# Fitting a nanobody to a charged, helical face of a NADAR domain

How do you grip a surface where charged and greasy side chains sit side by side? This site on a NADAR domain-containing protein from the Terrabacteria group is mostly helical, with acids and arginines scattered among nonpolar residues. A binder has to cover the oily parts without stranding a charge away from water.

Target sequence: MSGSVGEPRSVEEVRALEERGHHLKYVYFWGHQPGPGGQACLSQWWESPFTVDDVTFRTAEHWMMAQKARLFGDEEAFTRILAAPHPKAAKDLGQKVRGFDEATWVDHRFEIVTAGNVAKFGQDSTLREYLLGTGSRVLVEASPRDRIWGIGLAADDDRAASPSQWLGLNLLGFALMEARGRLAAAAT

Starting nanobody: QVQLVESGGGLVQAGGSLRLSCAASGRTFIILSMGWFRQAPGKERESVAAISTIDNRAHYADSVKGRFTISRDNSKNTVYLQMNSLKPEDTAVYYCAAGVAFSGLREEKYHYWGQGTQVTVSS

Co-folded model of the target and the binder:
């Protein structure tokens, strides 16, 4: 029953659906360590290389930071990010991208992350099957620290079960849901 | 900093097809969108199709959906417009454009423009 009315794209839309009596189902994810549930693959830090325009990105984090460098014209940062040995290094380099403008980043970040996840989940059949298998569930990054990409709460915090109490935007969750929709449409 | 060169225009009978090409050169690293626009005699320039250089998502004006296809060759910095089932009302000068943002069909977000190539569709 959850998600039977068009999938929500924001915390406000999630709350509105619940206020109208829809019972939504959720997948909470945090961290990139492999585990029996499989949801760790939803992390931007999950190691699953993918290729776009003949450039290979080790993780969705490398992708996001490289596109940030491209958006602001910082070719040196772009090159260094592609060579970063792990996603933490890519993130640190992305924080130093020259010419950064927050308003511009805010306007582009959601589509950048969505596009990377379409490639990541589209190019690996196991990942694609996992993401499509989440159906219409609301995907929730239960990060206690990230209020942009996650909800600012760990999954075991009682408030995480109530979208009205979330402390973050959950942009990664919604970007993954958008990628899920695009991949489902491409499969026919 | 960015140069765009169109080719492939010409005269074609109604119902026919043409393929336009647009090659980008210069500082192409900063290009995030490429698109095709057209201007018929006595009319304002209008959007036709656009493609993102990030994920190759395409956008089309309603008047050309199902007939025109935009595509990109990532190795050549080239965008194409395949125009099928051409109609006399498709007659226009076609311009290639490039933007440094996610521009879609929004003409004001395109910063670099080609010289244009004429497409004439006879009845």
């Amino acid at each position: 029953m959850s998600g039977s009315v068009g999938e929500p794209r924001s915390v406000e839309e999630v709350r509105a659906l619940e206020e109208r009596g829809h019972h939504l189902k959720y997948v909470y994810f945090w961290g990139h360590q492999p585990g029996p549930g499989g949801q760790a693959c939803l992390s931007q830090w999950w190691e699953s290389p993918f290729t776009v325009d003949d450039v290979t990105f080790r993780t969705a984090e490398h992708w996001m930071m490289a596109q940030k460098a491209r958006l602001f014209g910082d070719e040196e940062a772009f090159t260094r990010i592609l060579a970063a040995p792990h996603p933490k290094a890519a993130k640190d380099l992305g924080q130093k991208v020259r010419g950064f403008d927050e308003a511009t980043w805010v306007d582009h970040r959601f589509e950048i992350v969505t596009a990377g996840n379409v490639a990541k989940f589209g190019q690996d059949s196991t990942l694609r099957e996992y993401l499509l298998g989440t159906g219409s569930r609301v995907l929730v990054e239960a990060s206690p620290r990230d209020r942009i990409w996650g909800i600012g709460l760990a999954a075991d915090d009682d408030r995480a079960a109530s979208p009205s109490q979330w402390l973050g935007l959950n942009l990664l969750g919604f970007a993954l849901m958008e990628a899920r929709g695009r991949l489902a449409a491409a499969a026919t | 900093q960015v140069q765009l060169v169109e080719s492939g225009g010409g005269l074609v009978q109604a119902g026919g097809s043409l393929r336009l090409s647009c090659a980008a050169s210069g500082r192409t690293f900063i290009i995030l969108s490429m698109g095709w626009f057209r201007q018929a005699p006595g009319k304002e320039r209008e959007s036709v199709a656009a493609i993102s250089t990030i994920d190759n998502r395409a956008h089309y004006a309603d008047s050309v959906k199902g007939r025109f296809t935009i595509s990109r060759d990532n190795s050549k910095n080239t965008v194409y417009l395949q125009m099928n089932s051409l109609k006399p009302e498709d007659t226009a000068v076609y311009y290639c454009a490039a933007g440094v943002a996610f521009s879609g069909l929004r003409e004001e977000k395109y910063h670099y423009w080609g010289q244009g190539t004429q497409v004439t569709v006879s009845s």

Residues are numbered sequentially along each chain, with no antibody numbering scheme. All structures and binding effects here are computed, not measured. Each mutant is compared with the parent sequence, meaning the best design so far, and every change is in the binder.

## CDR3 and CDR1 against the helices

The first mutant is F102->I + K109->R. In CDR3, F102 lies against the target's H108, E111 and I112 and hydrogen-bonds to H108 through its backbone, while K109 has no lasting partner. Predicted binding is improved, and this becomes the parent sequence. I102 keeps the H108 and E111 contacts, R109 forms a salt bridge with the target's D107, and the binder's A101 settles against H108. The new charge pair is a plausible reason, though either change could be responsible.

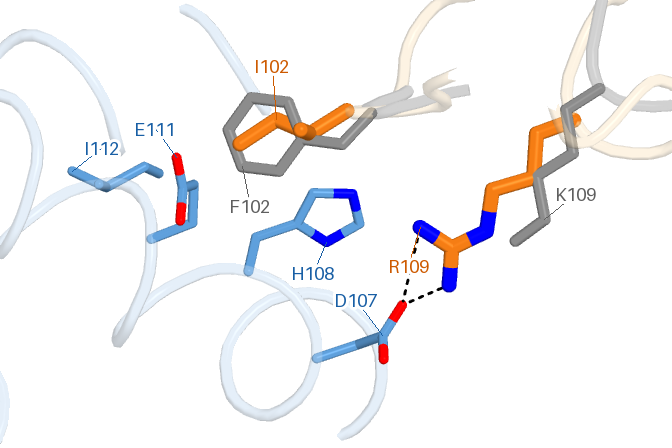
F102->I + K109->R beside the target's D107, H108, E111 and I112, with old side chains gray, new ones orange and target residues blue. These views use one predicted model apiece and draw its polar contacts as dashes; the description keeps to bonds found in a majority of the models.

Next is F29->H + R57->W. F29 in CDR1 covers the target's R70, G73, D74, E75 and F78, while R57 in CDR2 pairs with the target's E111 and lies against R182. Computed binding goes down sharply. No reliable bound structure emerges, so we can only guess that a polar ring suits the F29 patch poorly, or that tryptophan is too bulky.

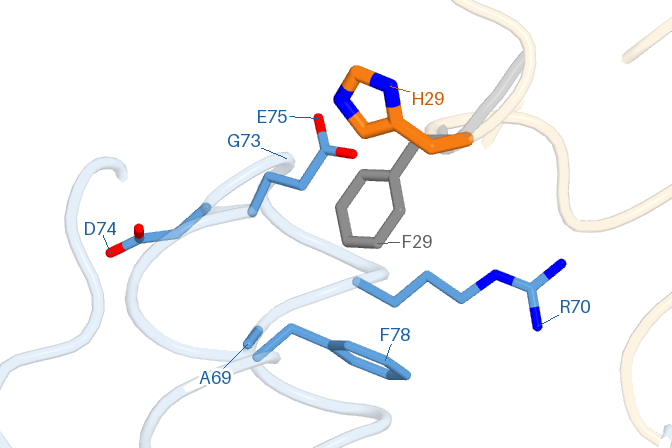
F29->H overlaid on the earlier pose, near the target's R70, G73, D74, E75 and F78.

In I30->N + A101->G, the outgoing isoleucine only grazes the target's R70 and G73, and the alanine rests on H108. This mutant is expected to be a stronger binder and takes over as the parent sequence. Both new residues touch the target lightly. The binder's I54 gains contact with the target's I112, while R57 loses its salt bridge. Perhaps the loops settle into a better fit, but the two changes cannot be separated.

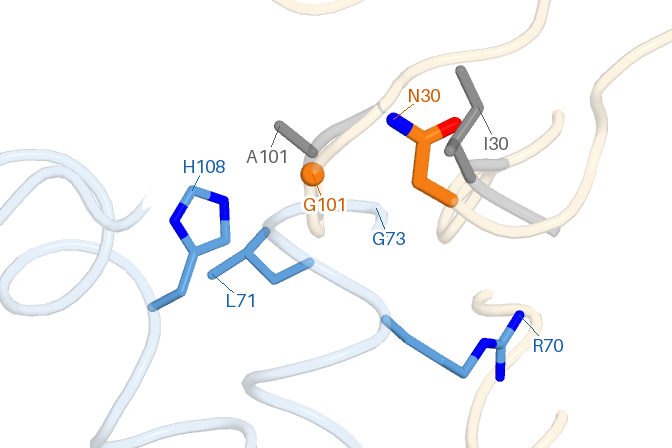
I30->N + A101->G with the target's R70, L71, G73 and H108.

## CDR2 and the charges around it

R57->L + G104->K replaces an arginine lying against the target's like-charged R182 and a CDR3 glycine with no regular contact. Predicted binding is unchanged, so the parent sequence stays. L57 just brushes R182, and K104 forms a salt bridge with the target's E111. Removing a repulsion and adding a charge pair both look attractive, but exposed salt bridges often barely repay the water they displace.

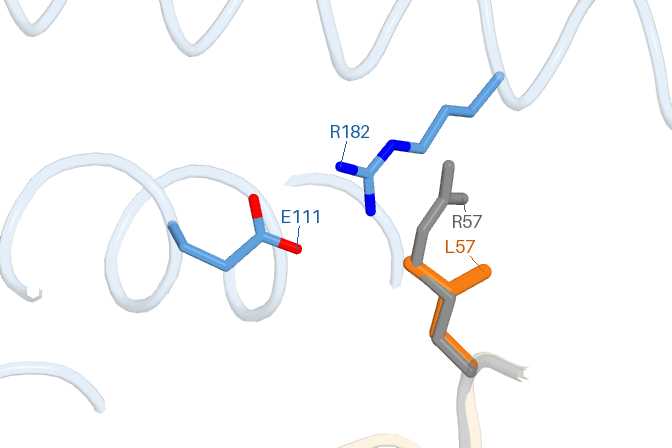
R57->L near the target's E111 and R182.

R57->L + H111->D removes the same arginine from beside R182, along with a CDR3 histidine that has no steady hold on the target. The pair is predicted to be harmful. The binder's D111 finds no partner either. Its I54 gains the target's A115, but its N56 loses a hydrogen bond that the parent sequence makes to the target's D53. A small rearrangement of CDR2 may be the cost.

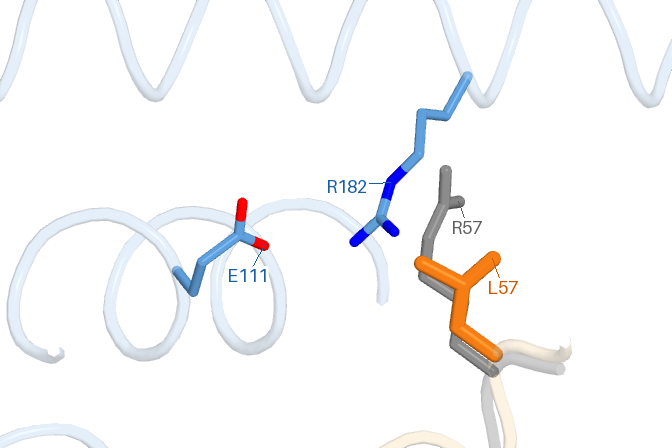
R57->L with the target's E111 and R182.

T53->M + R57->L combines that leucine with the replacement of a CDR2 threonine that hydrogen-bonds to the target's R70. Computed binding holds roughly level, and neither change is kept. Both new residues make only glancing contact, and the binder's I31, I54 and N56 lose their links to the target's R70, Q67 and D53, respectively. The contacts do not explain why this costs so little.

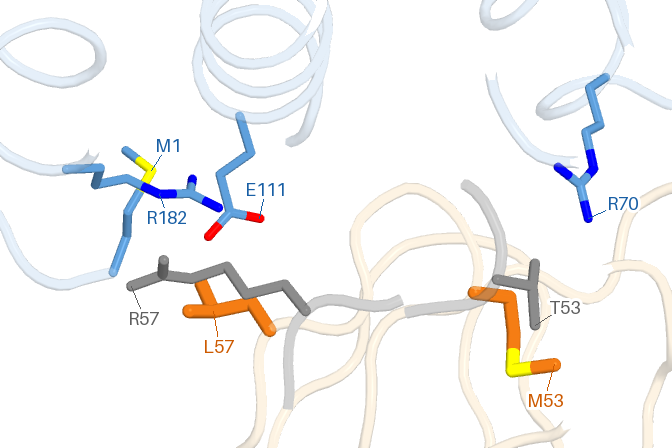
T53->M + R57->L with the target's R70, E111 and R182.

T53->S + R109->Y alters the binder's partners for the target's R70 and D107. The result is expected to be a much weaker binder. It has no dependable modelled pose. Serine retains a hydroxyl while tyrosine gives up the positive charge, which makes the D107 salt bridge the likelier loss.

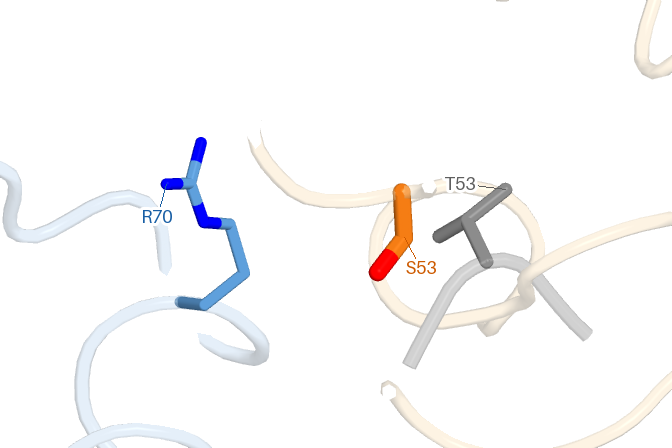
T53->S beside the target's R70.

T53->M alone again replaces the threonine bonded to the target's R70. It is predicted to be harmless, but offers no gain and is not adopted. M53 bonds to R70 through its backbone, while the binder's I31 loses its own bond to that arginine. The threonine hydroxyl appears dispensable.

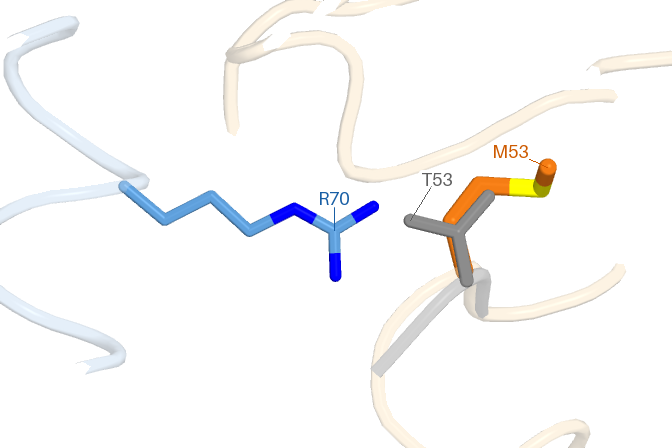
T53->M beside the target's R70.

N56->S shortens the CDR2 asparagine that hydrogen-bonds to the target's D53. Predicted binding is greatly reduced. S56 holds no steady contact, the pose shifts, and the binder's I54 leaves the target's I112. Serine is probably too short to reach the aspartate. Since the M53/L57 mutant tolerates losing that bond, asparagine may also help shape the loop.

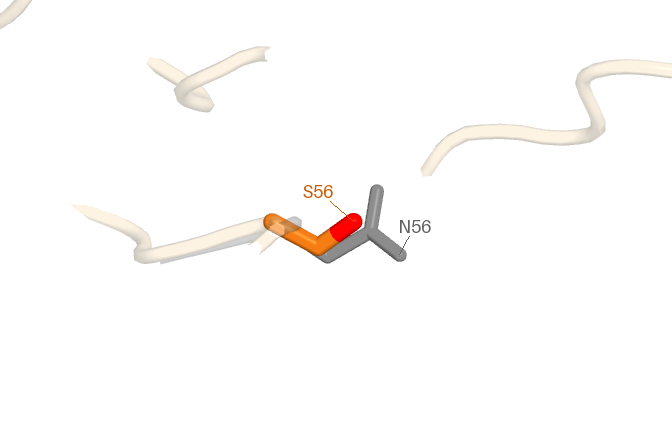
N56->S, with the old binder overlaid on the new pose and no target residue close enough to draw.

## CDR1 and CDR2 around the target's R70

F29->Y + N30->Q enlarges both the ring covering the target's R70-to-F78 patch and its neighbour, which skims R70, L71 and G73. Computed binding falls steeply. Y29 keeps most of the patch but loses D74, and Q30 rests against G73. In CDR2, I54 and N56 let go of the target's Q67 and D53. The extra bulk may nudge the whole binder out of register.

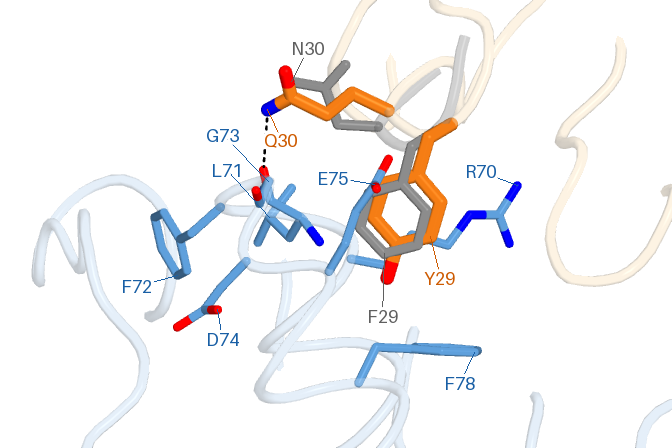
F29->Y + N30->Q along the target's R70 to E75, with F78.

D55->G removes a CDR2 aspartate that touches the target's A115 and sits near the like-charged E111. This is expected to be a weaker binder. G55 makes no lasting contact, and the nanobody docks differently. Whatever repulsion is relieved seems to be outweighed by the lost contact or a floppier loop.

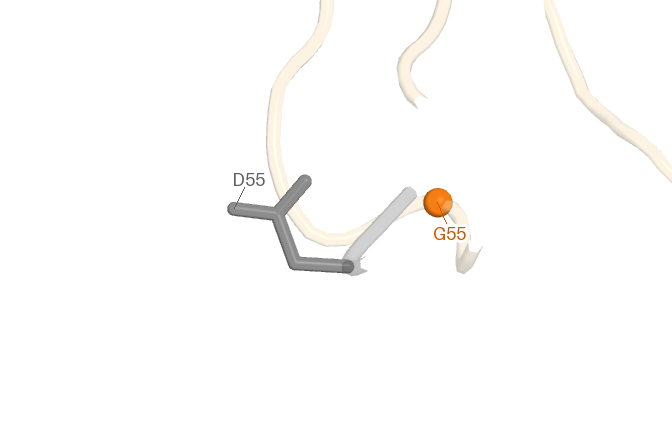
D55->G, with the old binder overlaid on the new pose and no target residue within drawing range.

I31->L + D55->S changes that same aspartate and a CDR1 residue whose backbone bonds to the target's R70. The combination is predicted to be very harmful. No convincing complex forms, leaving no contacts to interpret. Leucine has the same backbone groups but branches differently, so either loop could be disturbed.

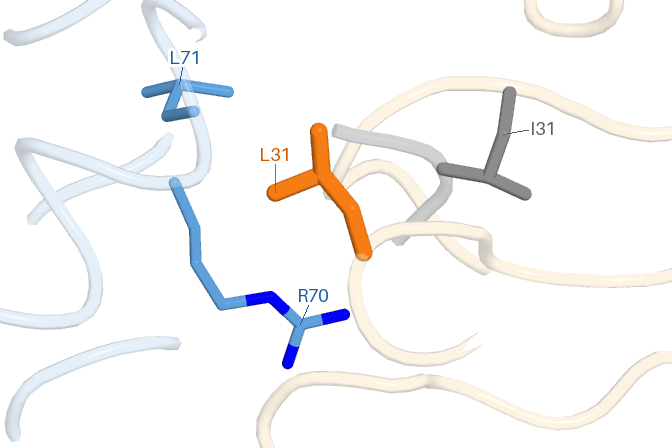
I31->L overlaid on the earlier pose, beside the target's R70 and L71.

T53->Q + D55->Y puts longer side chains where CDR2 meets the target's R70 and A115. Predicted binding is strongly reduced. The binder adopts another pose, with Q53 bonding to the target's Q67 and Y55 lying against the target's D53 and V55. The ring may not fit where aspartate sat, and these new contacts apparently fail to compensate.

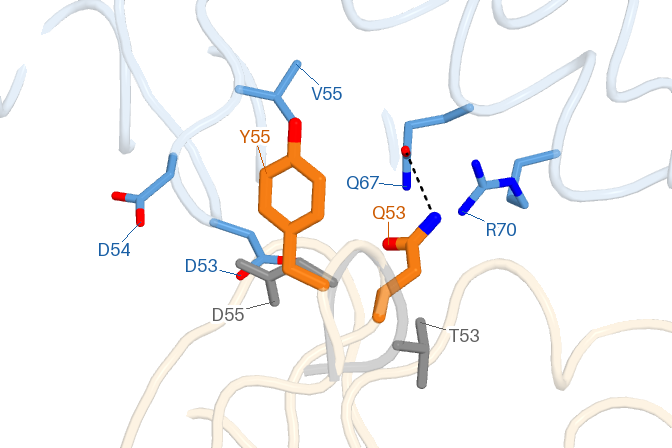
T53->Q + D55->Y, with the old binder overlaid on the new pose, near the target's D53, V55, Q67 and R70.

## The face bearing the target's D107, H108 and E111

I102->N + R109->H replaces the isoleucine against the target's H108 and E111 and the arginine paired with D107. Computed binding drops a long way. N102 retains only the backbone bond, and H109 has no stable partner. The binder's D55 gains a salt bridge to the target's R182, but I54 and N56 lose contacts. Giving up nonpolar cover and a charge pair together probably loosens CDR3.

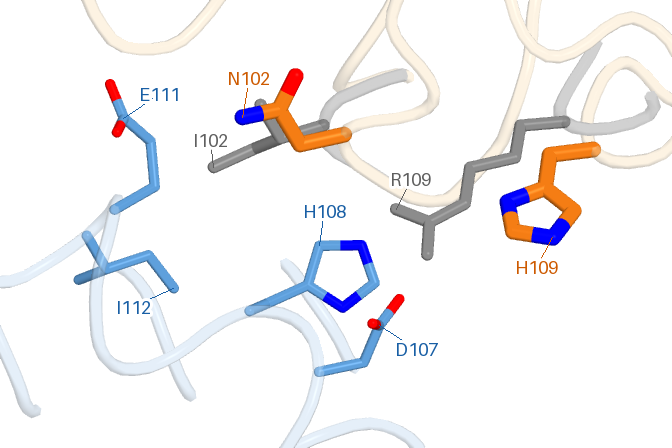
I102->N + R109->H with the target's D107, H108, E111 and I112.

R57->Y + G101->P swaps the arginine against the target's R182 and a glycine that brushes L71 and H108. Predicted binding is reduced. Y57 lies against R182, P101 meets H108, and the binder's I54 adds A115, so the contacts offer no obvious explanation. Proline may restrict a backbone that needs to flex.

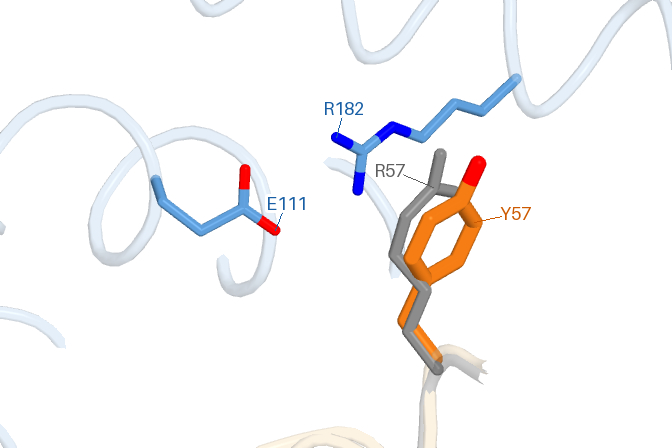
R57->Y near the target's E111 and R182.

N30->I + I102->Y restores the original CDR1 residue beside the target's R70, L71 and G73, and replaces the isoleucine against H108 and E111. The mutant is expected to be a far weaker binder. I30 remains peripheral. Y102 keeps its backbone bond and E111 contact but no longer nestles against H108, and the binder's I54 loses the target's Q67. Tyrosine may fit poorly here, though the reversion could also contribute.

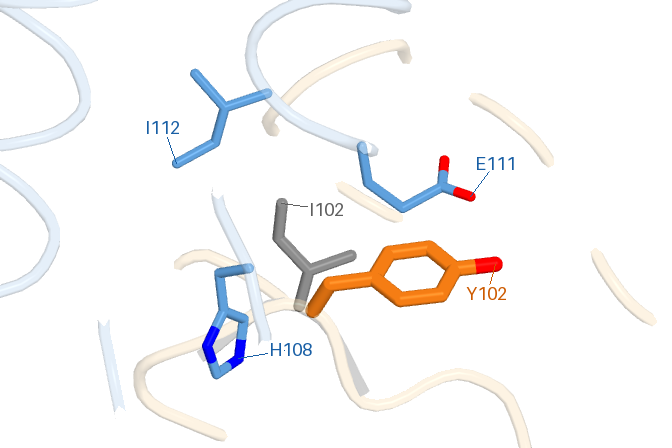
I102->Y with the target's H108, E111 and I112.

## The rim and centre of the interface

H111->D, this time alone, replaces the CDR3 histidine that lacks a steady target contact. Computed binding goes up, making this the new parent sequence. The binder's D111 has no steady contact either, so any benefit is presumably indirect, through loop shape or overall charge. The same change is unfavourable alongside R57->L, a reminder that context matters.

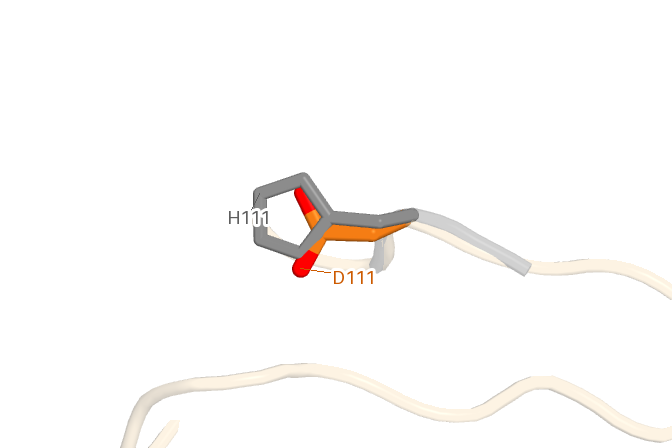
H111->D, with no target residue near enough to be drawn.

L32->F + D55->I changes the CDR1 leucine against the target's R70 and L71 and the aspartate beside A115 and E111. Together they are predicted to be severely harmful. F32 and I55 still touch R70, L71 and A115 between them, but the binder's F29 loses the target's D74, and N56 loses its bond to the target's D53. Greater bulk may displace these neighbours.

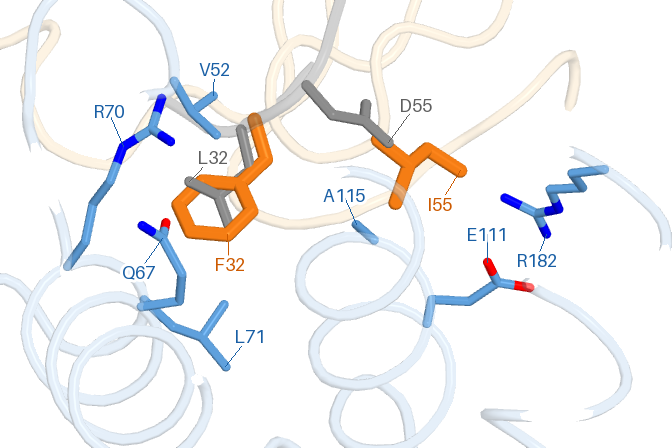
L32->F + D55->I among the target's R70, L71, E111, A115 and R182.

## What this target wants

The best design carries I30->N + A101->G + I102 in place of F102, together with K109->R + H111->D. It is expected to be a much stronger binder than the start, and its interface is modelled with confidence.

Final nanobody: QVQLVESGGGLVQAGGSLRLSCAASGRTFNILSMGWFRQAPGKERESVAAISTIDNRAHYADSVKGRFTISRDNSKNTVYLQMNSLKPEDTAVYYCAAGVGISGLREERYDYWGQGTQVTVSS

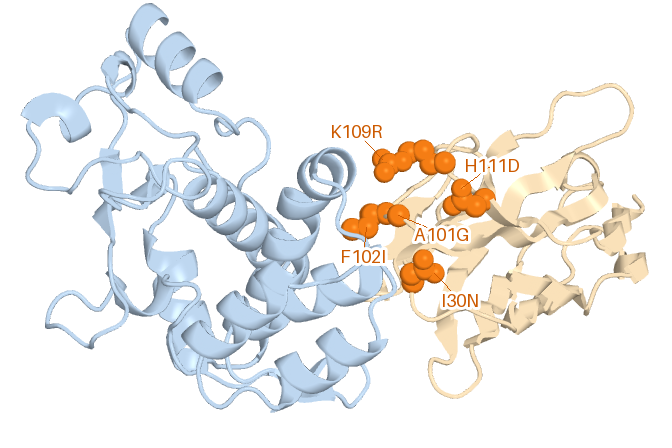
The final complex, with the target pale blue, the binder pale orange and side chains that differ from the start as orange spheres.

The predictions favor a binder that surrounds the target's R70, with backbone bonds from F29 and I31 and nonpolar cover from F29 and L32. They favor compact hydrophobic side chains at binder position 54, against the target's W63, Q67 and I112, and at 102, against H108 and E111. Polar anchors complete the grip: R109 pairs with the target's D107, while N56 and the framework's R72 hold the target's D53, with the binder's N74 alongside.

Away from those anchors, the predictions favor the binder's N30 and G101 as a pair, plus D111. Position 53 tolerates methionine, and 57 accepts leucine in some combinations. They argue against shortening N56 or replacing D55, despite its acidic neighbour. More polar rings at 29, polar residues at 102 and loss of the positive charge at 109 also look risky, though each appears only alongside another change.